The binder covers a mixed surface of strands, loops and helices on an actinomycete N-acetyltransferase, where aromatic and aliphatic side chains lie among acidic ones. It is a nanobody, numbered here sequentially along its chain. All structures and binding outcomes are computational estimates, and none has been measured.

Target: MIADVSEVTLRPVDDGNRAAVVALDVTPAQQNYVAGVADSIDDALRYPEAMPWYRAIYAGDDPVGFVMISDNIPPGDQTLLGPYFLWRLLVDARHQGRGHGRAALNLVLNYLRTRPGCTELLTSVVPGEISSPLGFYLHLGFQDTGRYFDGERVLRLPLNG

Starting nanobody: EVQLVESGGGLVQPGGSLRLSCAASGVTYLNSLLGWFRQAPGKGREFVATHLGTMTARRTNYADSVKGRFTISRDNAGNSVYLQMNSLRAEDTAVYYCLFGILTPYDTEDKYKYWGQGTQVTVSS

Folding the sequences together gives this model.
């Protein structure tokens, strides 16, 4: 029996958990690569054209992270990467290294398999050495597309594979 | 559609400080570049500082000549960008131009760059 793994779920951010979820944070070194939760929710409110979809990540009853995607951006907007794009996959510094990010991504992929025409999830990463999420995304199965978007590397995760 | 209004320039002694402001009006864009460039007499326009916002990241960049002395910041609520200039030197004398760039990840050409009219900064004894 594995005694240390709580079930990972995705929950809405609502009035009951907003303060706890907004208080989640990555390490200071990672902050150059991952926007915080409050900024992400503000972006979702400001840019509805990016079709934002976000959830708190829970391990058991504890909020441990935050995930945000673009869900089915309509064709024609050449200022956005999509139609399915990972904005944030953030695990609080106190909870990292426990598989929560992978578990949350798997739940997101299950959701995306229900979405219109979804064949891949895109993301982009700021290149860097120590705190860049690039290695984490490559380990999760993202593939480097060879494309750059203003200095960020564009990665893809195929759903059909 | 995007209009840029710069302010805050002036005459200042070496070692002094100024704060430049640039208010961007019109629509806002998730993937955008805001920045400051400058042009001294007889020289080309040179990079000073940028604040880059993308779907995944917020980043600042500085020219080596201003690093540690200048700070770029952005007021997301007001679509304003600021340049705090400290420890000013005679070689900082220039017209400072605000830049607003819309980033287009599927197009490699610079189609959407907007410049302000410029604000004069003069550093003199």
């Amino acid at each position: 029996m594995i005694a240390d793994v709580s079930e990972v779920t995705l929950r809405p951010v609502d009035d009951g958990n907003r303060a706890a979820v907004v208080a989640l944070d990555v390490t200071p070194a990672q902050q150059n690569y991952v926007a915080g939760v409050a900024d992400s929710i503000d972006d979702a409110l400001r840019y509805p054209e990016a079709m934002p979809w976000y959830r708190a990540i829970y391990a058991g009853d504890d909020p441990v992270g935050f995930v945000m995607i673009s869900d089915n951006i309509p064709p024609g907007d050449q200022t956005l990467l999509g139609p399915y794009f990972l904005w944030r996959l953030l695990v609080d510094a106190r909870h990292q290294g426990r598989g929560h990010g992978r578990a949350a991504l798997n739940l997101v992929l299950n959701y995306l398999r229900t979405r219109p025409g979804c064949t891949e999830l895109l993301t982009s990463v700021v290149p860097g050495e120590i705190s860049s999420p690039l290695g984490f995304y490559l380990h999760l199965g993202f593939q480097d597309t060879g494309r750059y978007f203003d200095g960020e590397r564009v990665l893809r995760l195929p759903l059909n594979g | 559609e995007v209009q840029l209004v710069e302010s805050g320039g002036g005459l200042v002694q070496p070692g002094g400080s100024l704060r430049l402001s640039c208010a961007a009006s019109g629509v806002t864009y998730l993937n955008s570049l805001l920045g400051w460039f400058r042009q001294a007499p007889g020289k080309g326009r040179e990079f000073v500082a940028t604040h880059l916002g993308t779907m995944t990241a917020r980043r600042t960049n500085y020219a080596d000549s201003v690093k540690g002395r200048f700070t770029i910041s952005r007021d997301n609520a007001g679509n304003s960008v600021y340049l705090q200039m400290n420890s000013l030197r005679a070689e900082d004398t220039a017209v400072y131009y605000c830049l607003f760039g819309i980033l287009t990840p599927y197009d490699t050409e610079d189609k959407y760059k907007y410049w302000g009219q410029g604000t004069q900064v003069t550093v003199s004894s």

At the outset, the nanobody's CDR2 lies against the target's strand residues F85, W87 and E152, with an arm out to helical D43. CDR1 and CDR3 meet the target's T79–L81 loop and F149. Each design is built on the current lead, initially this starting sequence, and compared with it.

## Design 1: G53K, P105I

G53K with P105I appears to improve predicted binding. In CDR2, glycine made no steady contact, whereas K53 forms a salt bridge with the target's D43. In CDR3, proline rested on the target's T79–L81 loop and F149; isoleucine lies against Q78 and hydrogen-bonds to it, backbone to backbone. Unlike proline, it has an amide hydrogen to offer. The binder's R58 also picks up target D39. Either edit could be responsible, and both enter the current lead.

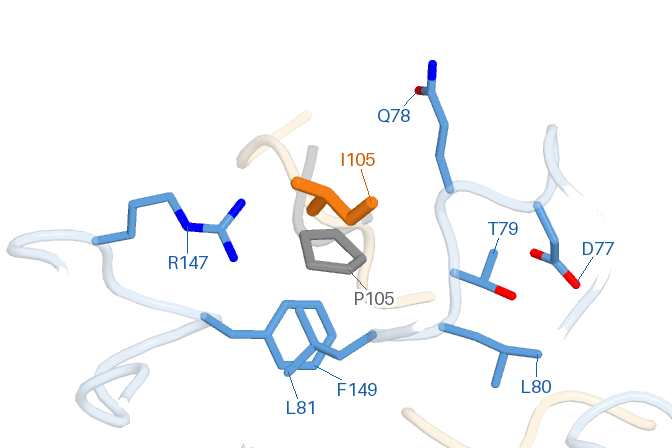
P105I near the target's Q78, L81 and F149, with the old side chain gray, the new one orange and target residues blue. Only one of the repeated predictions is pictured each time, with dashes for its possible hydrogen bonds; the text follows the consensus of the predictions, so the two can differ.

## Design 2: N31E, T56Y, A57K

For N31E, T56Y and A57K, the computed verdict is strongly unfavorable. The binder's N31 had hydrogen-bonded to the backbone of target T79, and its T56 to S124 and E152, while A57 only grazed the surface. The variant has no reliable pose, so I cannot tell which edit does the damage.

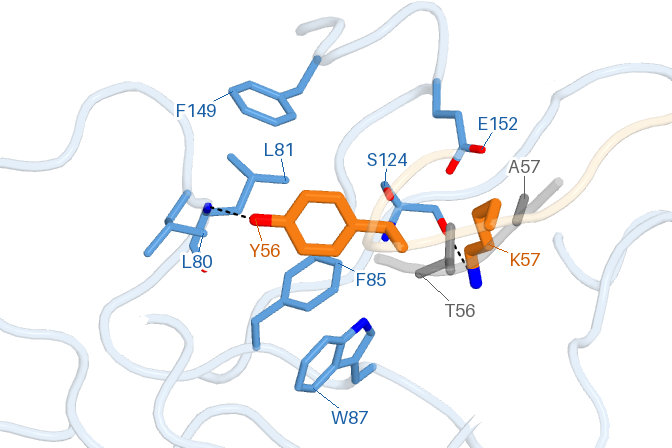
T56Y and A57K, with target residues including F85, W87, S124 and E152.

## Design 3: T56F, L103I, K111R

Between the current lead and the T56F, L103I, K111R variant, the better predicted binder is the variant. Phenylalanine gives up threonine's hydrogen bonds but spreads across the target's V34, S124, V125, P133 and Y137, with its backbone bonded to R88. In CDR3, I103 keeps leucine's contacts with target F149 and D150, and R111 keeps lysine's salt bridge to D150 while also resting against it. Extra buried surface may explain the gain, though no edit is isolated. All three carry forward.

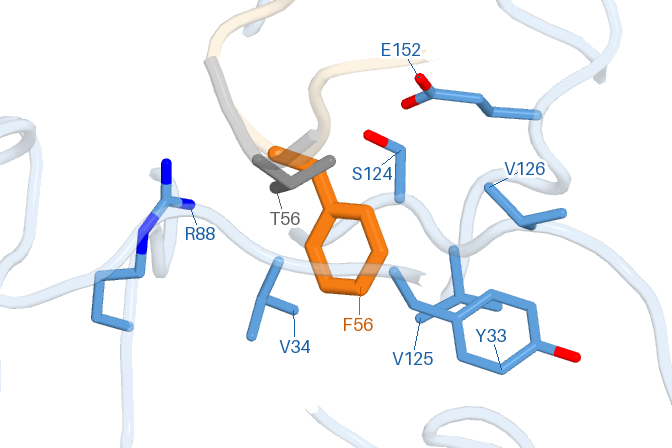
T56F among the target's V34, R88, S124 and V125.

## Design 4: F56L, R111E

F56L with R111E appears to impair modelled binding severely. Leucine gains a backbone hydrogen bond to the target's A35 but no longer reaches V34, P133 or Y137. Glutamate puts a negative charge beside target D150, where arginine made a salt bridge. Repulsion and lost packing are both plausible causes, and the current lead stays.

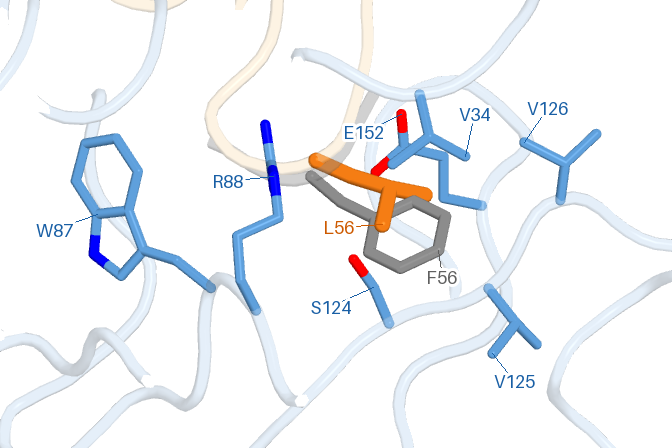
F56L with the target's V34, R88, S124 and V125.

## Design 5: L52V, R111Y

Looking at L52V and R111Y, the predicted verdict is neutral. Binder position 52 only brushes target D150 with either side chain. Tyrosine at 111 loses the salt bridge to D150, but the binder's R59 now forms one, which may compensate. The R111 bridge is evidently dispensable in this setting. Neither edit is kept.

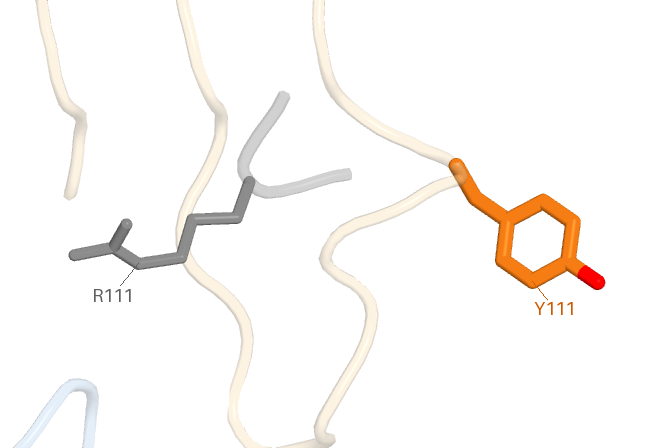
R111Y, with the old binder laid onto the new pose and no target residue close enough to draw.

## Design 6: F56L, R58H, R59K

Set against the F56L, R58H, R59K variant, the current lead is by far the better predicted binder. Leucine only skims the surface that phenylalanine covered. H58 loses arginine's salt bridges to target D39 and D43, probably being too short and mostly uncharged. K59 keeps its charge but loses contact with target V126 and the D150 backbone. CDR2 loosens at all three positions.

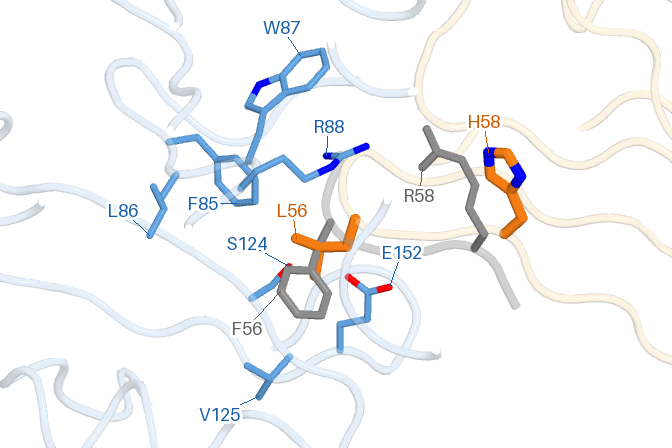
F56L and R58H, with target residues including W87, R88, S124 and E152.

## Design 7: A57G, R111I

A57G with R111I appears to weaken computed binding sharply. Isoleucine cannot pair with target D150, yet design 5 tolerated that loss, so I suspect position 57. Alanine there makes only glancing contact, but glycine may make the loop too flexible. Consistent with that, the neighboring F56 slips off the target's V34 and Y137.

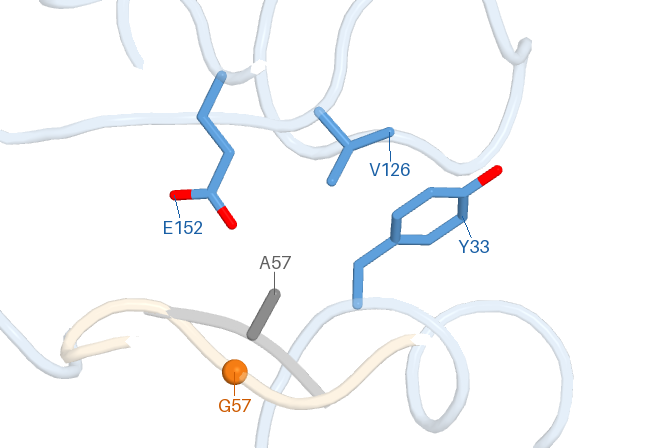
A57G near the target's Y33, V126 and E152.

## Design 8: A57E, I105V

With A57E and I105V, the modelled verdict is unfavorable. E57 leans on the target's Y33 but brings its charge close to E152, and the binder's F56 again leaves V34 and Y137. V105 preserves isoleucine's contacts with target Q78 and F149 and adds L81. The misplaced acid looks the likelier culprit, and the current lead stands.

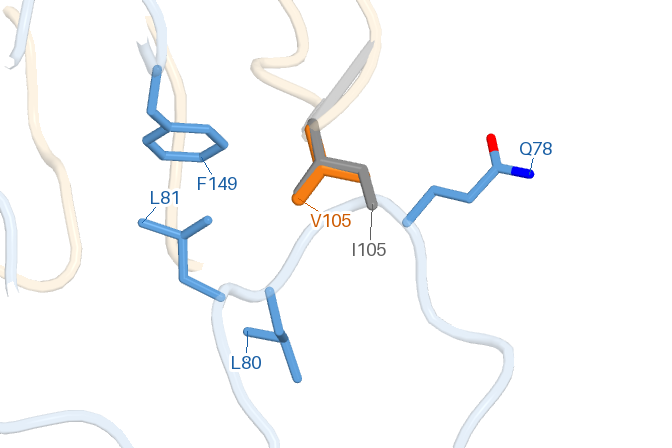
I105V beside the target's Q78, L80, L81 and F149.

## Design 9: R58T, I105K

Of the current lead and the R58T, I105K variant, the predictions strongly prefer the current lead. The variant settles into no trustworthy pose. Chemically, threonine cannot replace arginine's charge pairing with target D39 and D43, and lysine introduces a charge where isoleucine lay against F149. Either could be costly.

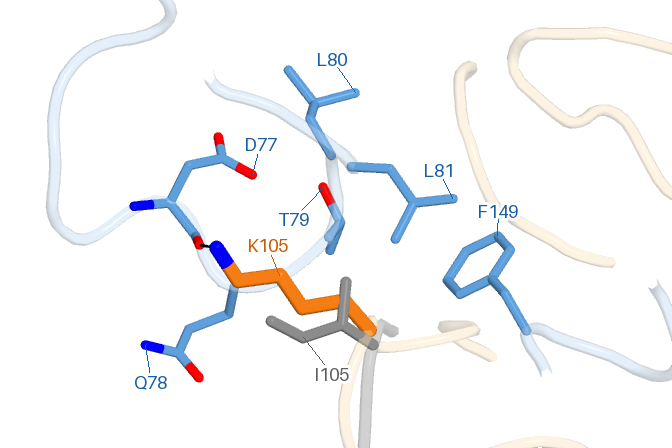
I105K with the target's Q78–L81 loop and F149.

## Design 10: R58K, T104N

R58K with T104N appears to cut predicted binding drastically, leaving no dependable pose to inspect. The binder's T104 had little contact to lose, which points toward position 58. Lysine retains the charge but lacks the broad guanidinium group that may let arginine span target D39 and D43. An effect of N104 on CDR3's shape remains possible.

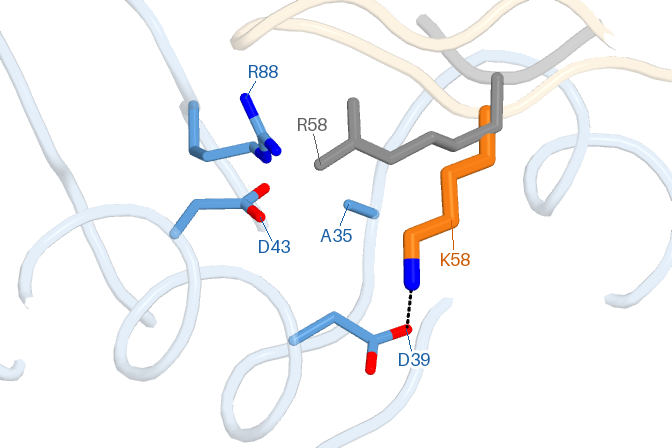
R58K with the target's A35, D39, D43 and R88.

## Design 11: R58G, T104V

Looking at R58G and T104V, the computed verdict is heavily unfavorable. Valine is about the size of the lightly engaged threonine, whereas glycine removes the entire side chain that reached target D39 and D43. Again the pose is unresolved. Each replacement of R58 has come with other edits, but together they suggest that arginine matters here.

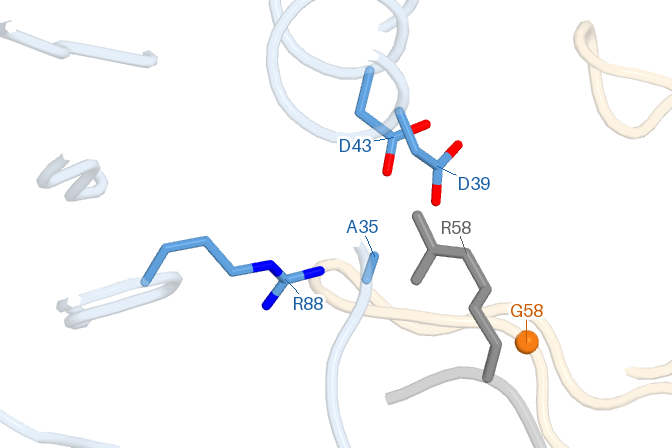
R58G, with the variant laid onto the earlier design's pose, near the target's D39, D43 and R88.

## Design 12: F56T, I105V, R111D

Compared with the F56T, I105V, R111D variant, the current lead is predicted to bind far better. No convincing pose emerges. Earlier leads accommodated T56, and V105 kept its contacts in design 8, so my suspicion falls on aspartate replacing the partner of target D150. Losing phenylalanine's packing may contribute too.

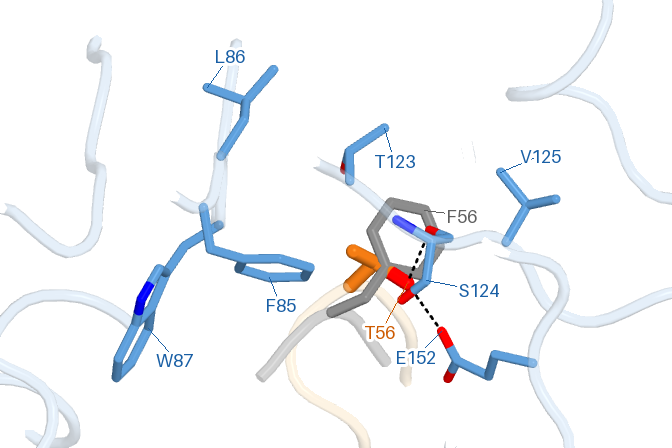
F56T with the target's F85, W87, S124 and E152.

## Design 13: Y29S, I105A

Y29S with I105A appears to impair predicted binding. In CDR1, tyrosine rested on the target's T79, which serine scarcely reaches. A105 retains the backbone hydrogen bond to target Q78 but loses the packing against Q78 and F149. Both edits shrink side chains, and the lost surface probably explains the decline. Neither is kept.

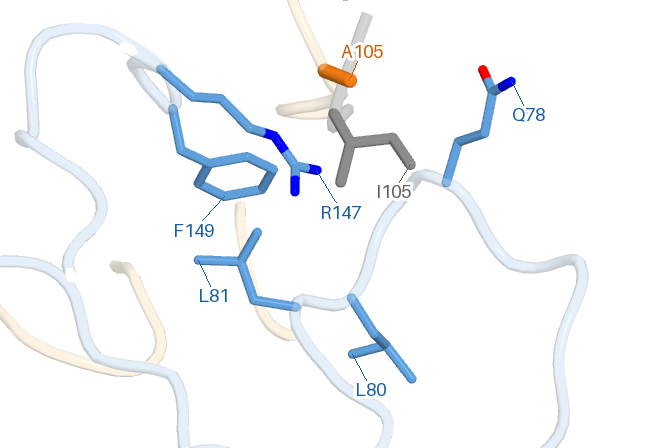
I105A beside the target's Q78, L81 and F149.

## Design 14: A57V, R111K

For A57V and R111K, the predicted verdict is strongly unfavorable. Valine, like alanine, only grazes the target around Y33. K111 makes no steady contact, although lysine paired with target D150 in the starting design, and the binder's R58 loses D39. These modest shifts do not really explain so large a drop; branching at 57 might strain CDR2.

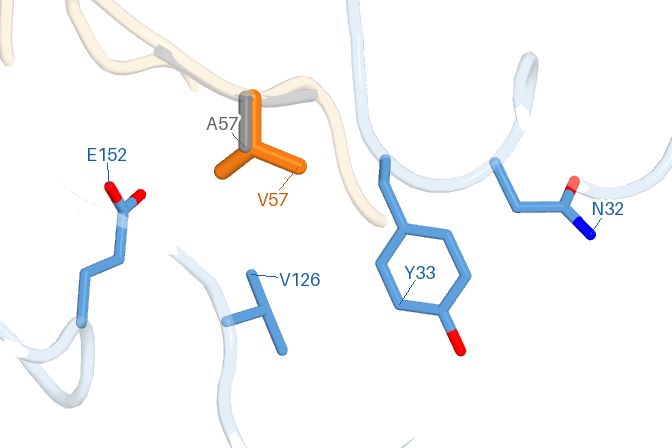
A57V near the target's N32, Y33, V126 and E152.

## Design 15: T28S, F56V

Between the current lead and the T28S, F56V variant, the better modelled binder is the variant. CDR1 position 28 is peripheral with either residue. V56 gives up phenylalanine's broad contacts and its backbone bond to target R88, instead nestling against F85 and S124 and hydrogen-bonding to A35 through the backbone. The binder's L30 also gains contact with target D43. L56 made the same A35 bond in design 4, so fit may matter as well, and S28 could contribute. Both edits are kept.

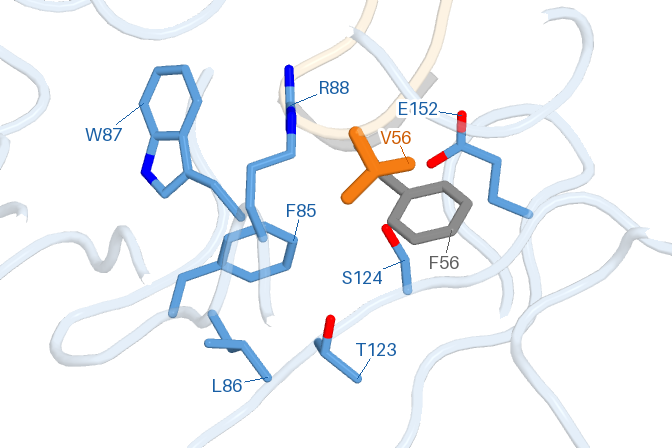
F56V among the target's F85, W87, R88 and S124.

## What the target wants

Design 15 is the best overall, predicted to bind far better than the start and with a confidently modelled interface. Its net edits are T28S, G53K, T56V, L103I, P105I and K111R.

Final nanobody: EVQLVESGGGLVQPGGSLRLSCAASGVSYLNSLLGWFRQAPGKGREFVATHLKTMVARRTNYADSVKGRFTISRDNAGNSVYLQMNSLRAEDTAVYYCLFGIITIYDTEDRYKYWGQGTQVTVSS

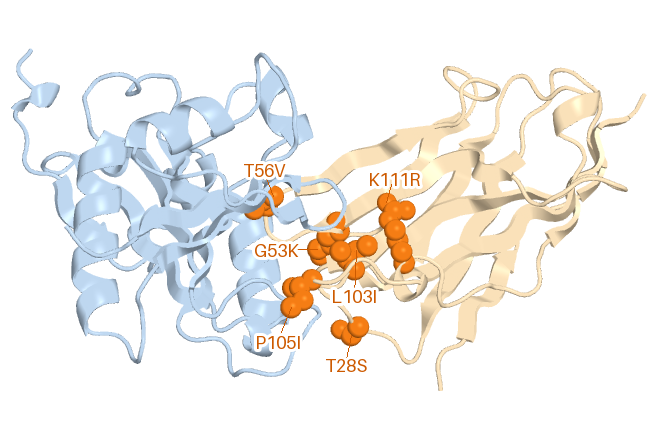
The final complex, with the target pale blue, the binder pale orange and side chains that differ from the start as orange spheres.

The predictions favor positive charge facing the target's acids: binder K53 at D43, R58 across D39 and D43, and, less strictly, R111 at D150. They also favor nonpolar contact, with the binder's L30 and M55 on target W87, V56 against F85, and I103 and I105 on F149. Position 56 accommodates valine or phenylalanine in different ways, so bulk alone is a poor guide. Hydrogen bonds complete the interface, from binder 56 and 105 to the backbones of A35 and Q78, and from N31 and T54 to T79 and E152.

The predictions argue against replacing R58 or A57, placing acids near target D150 or E152, and trimming Y29 and I105 together. Since every design combines edits, these preferences remain inferences about individual positions.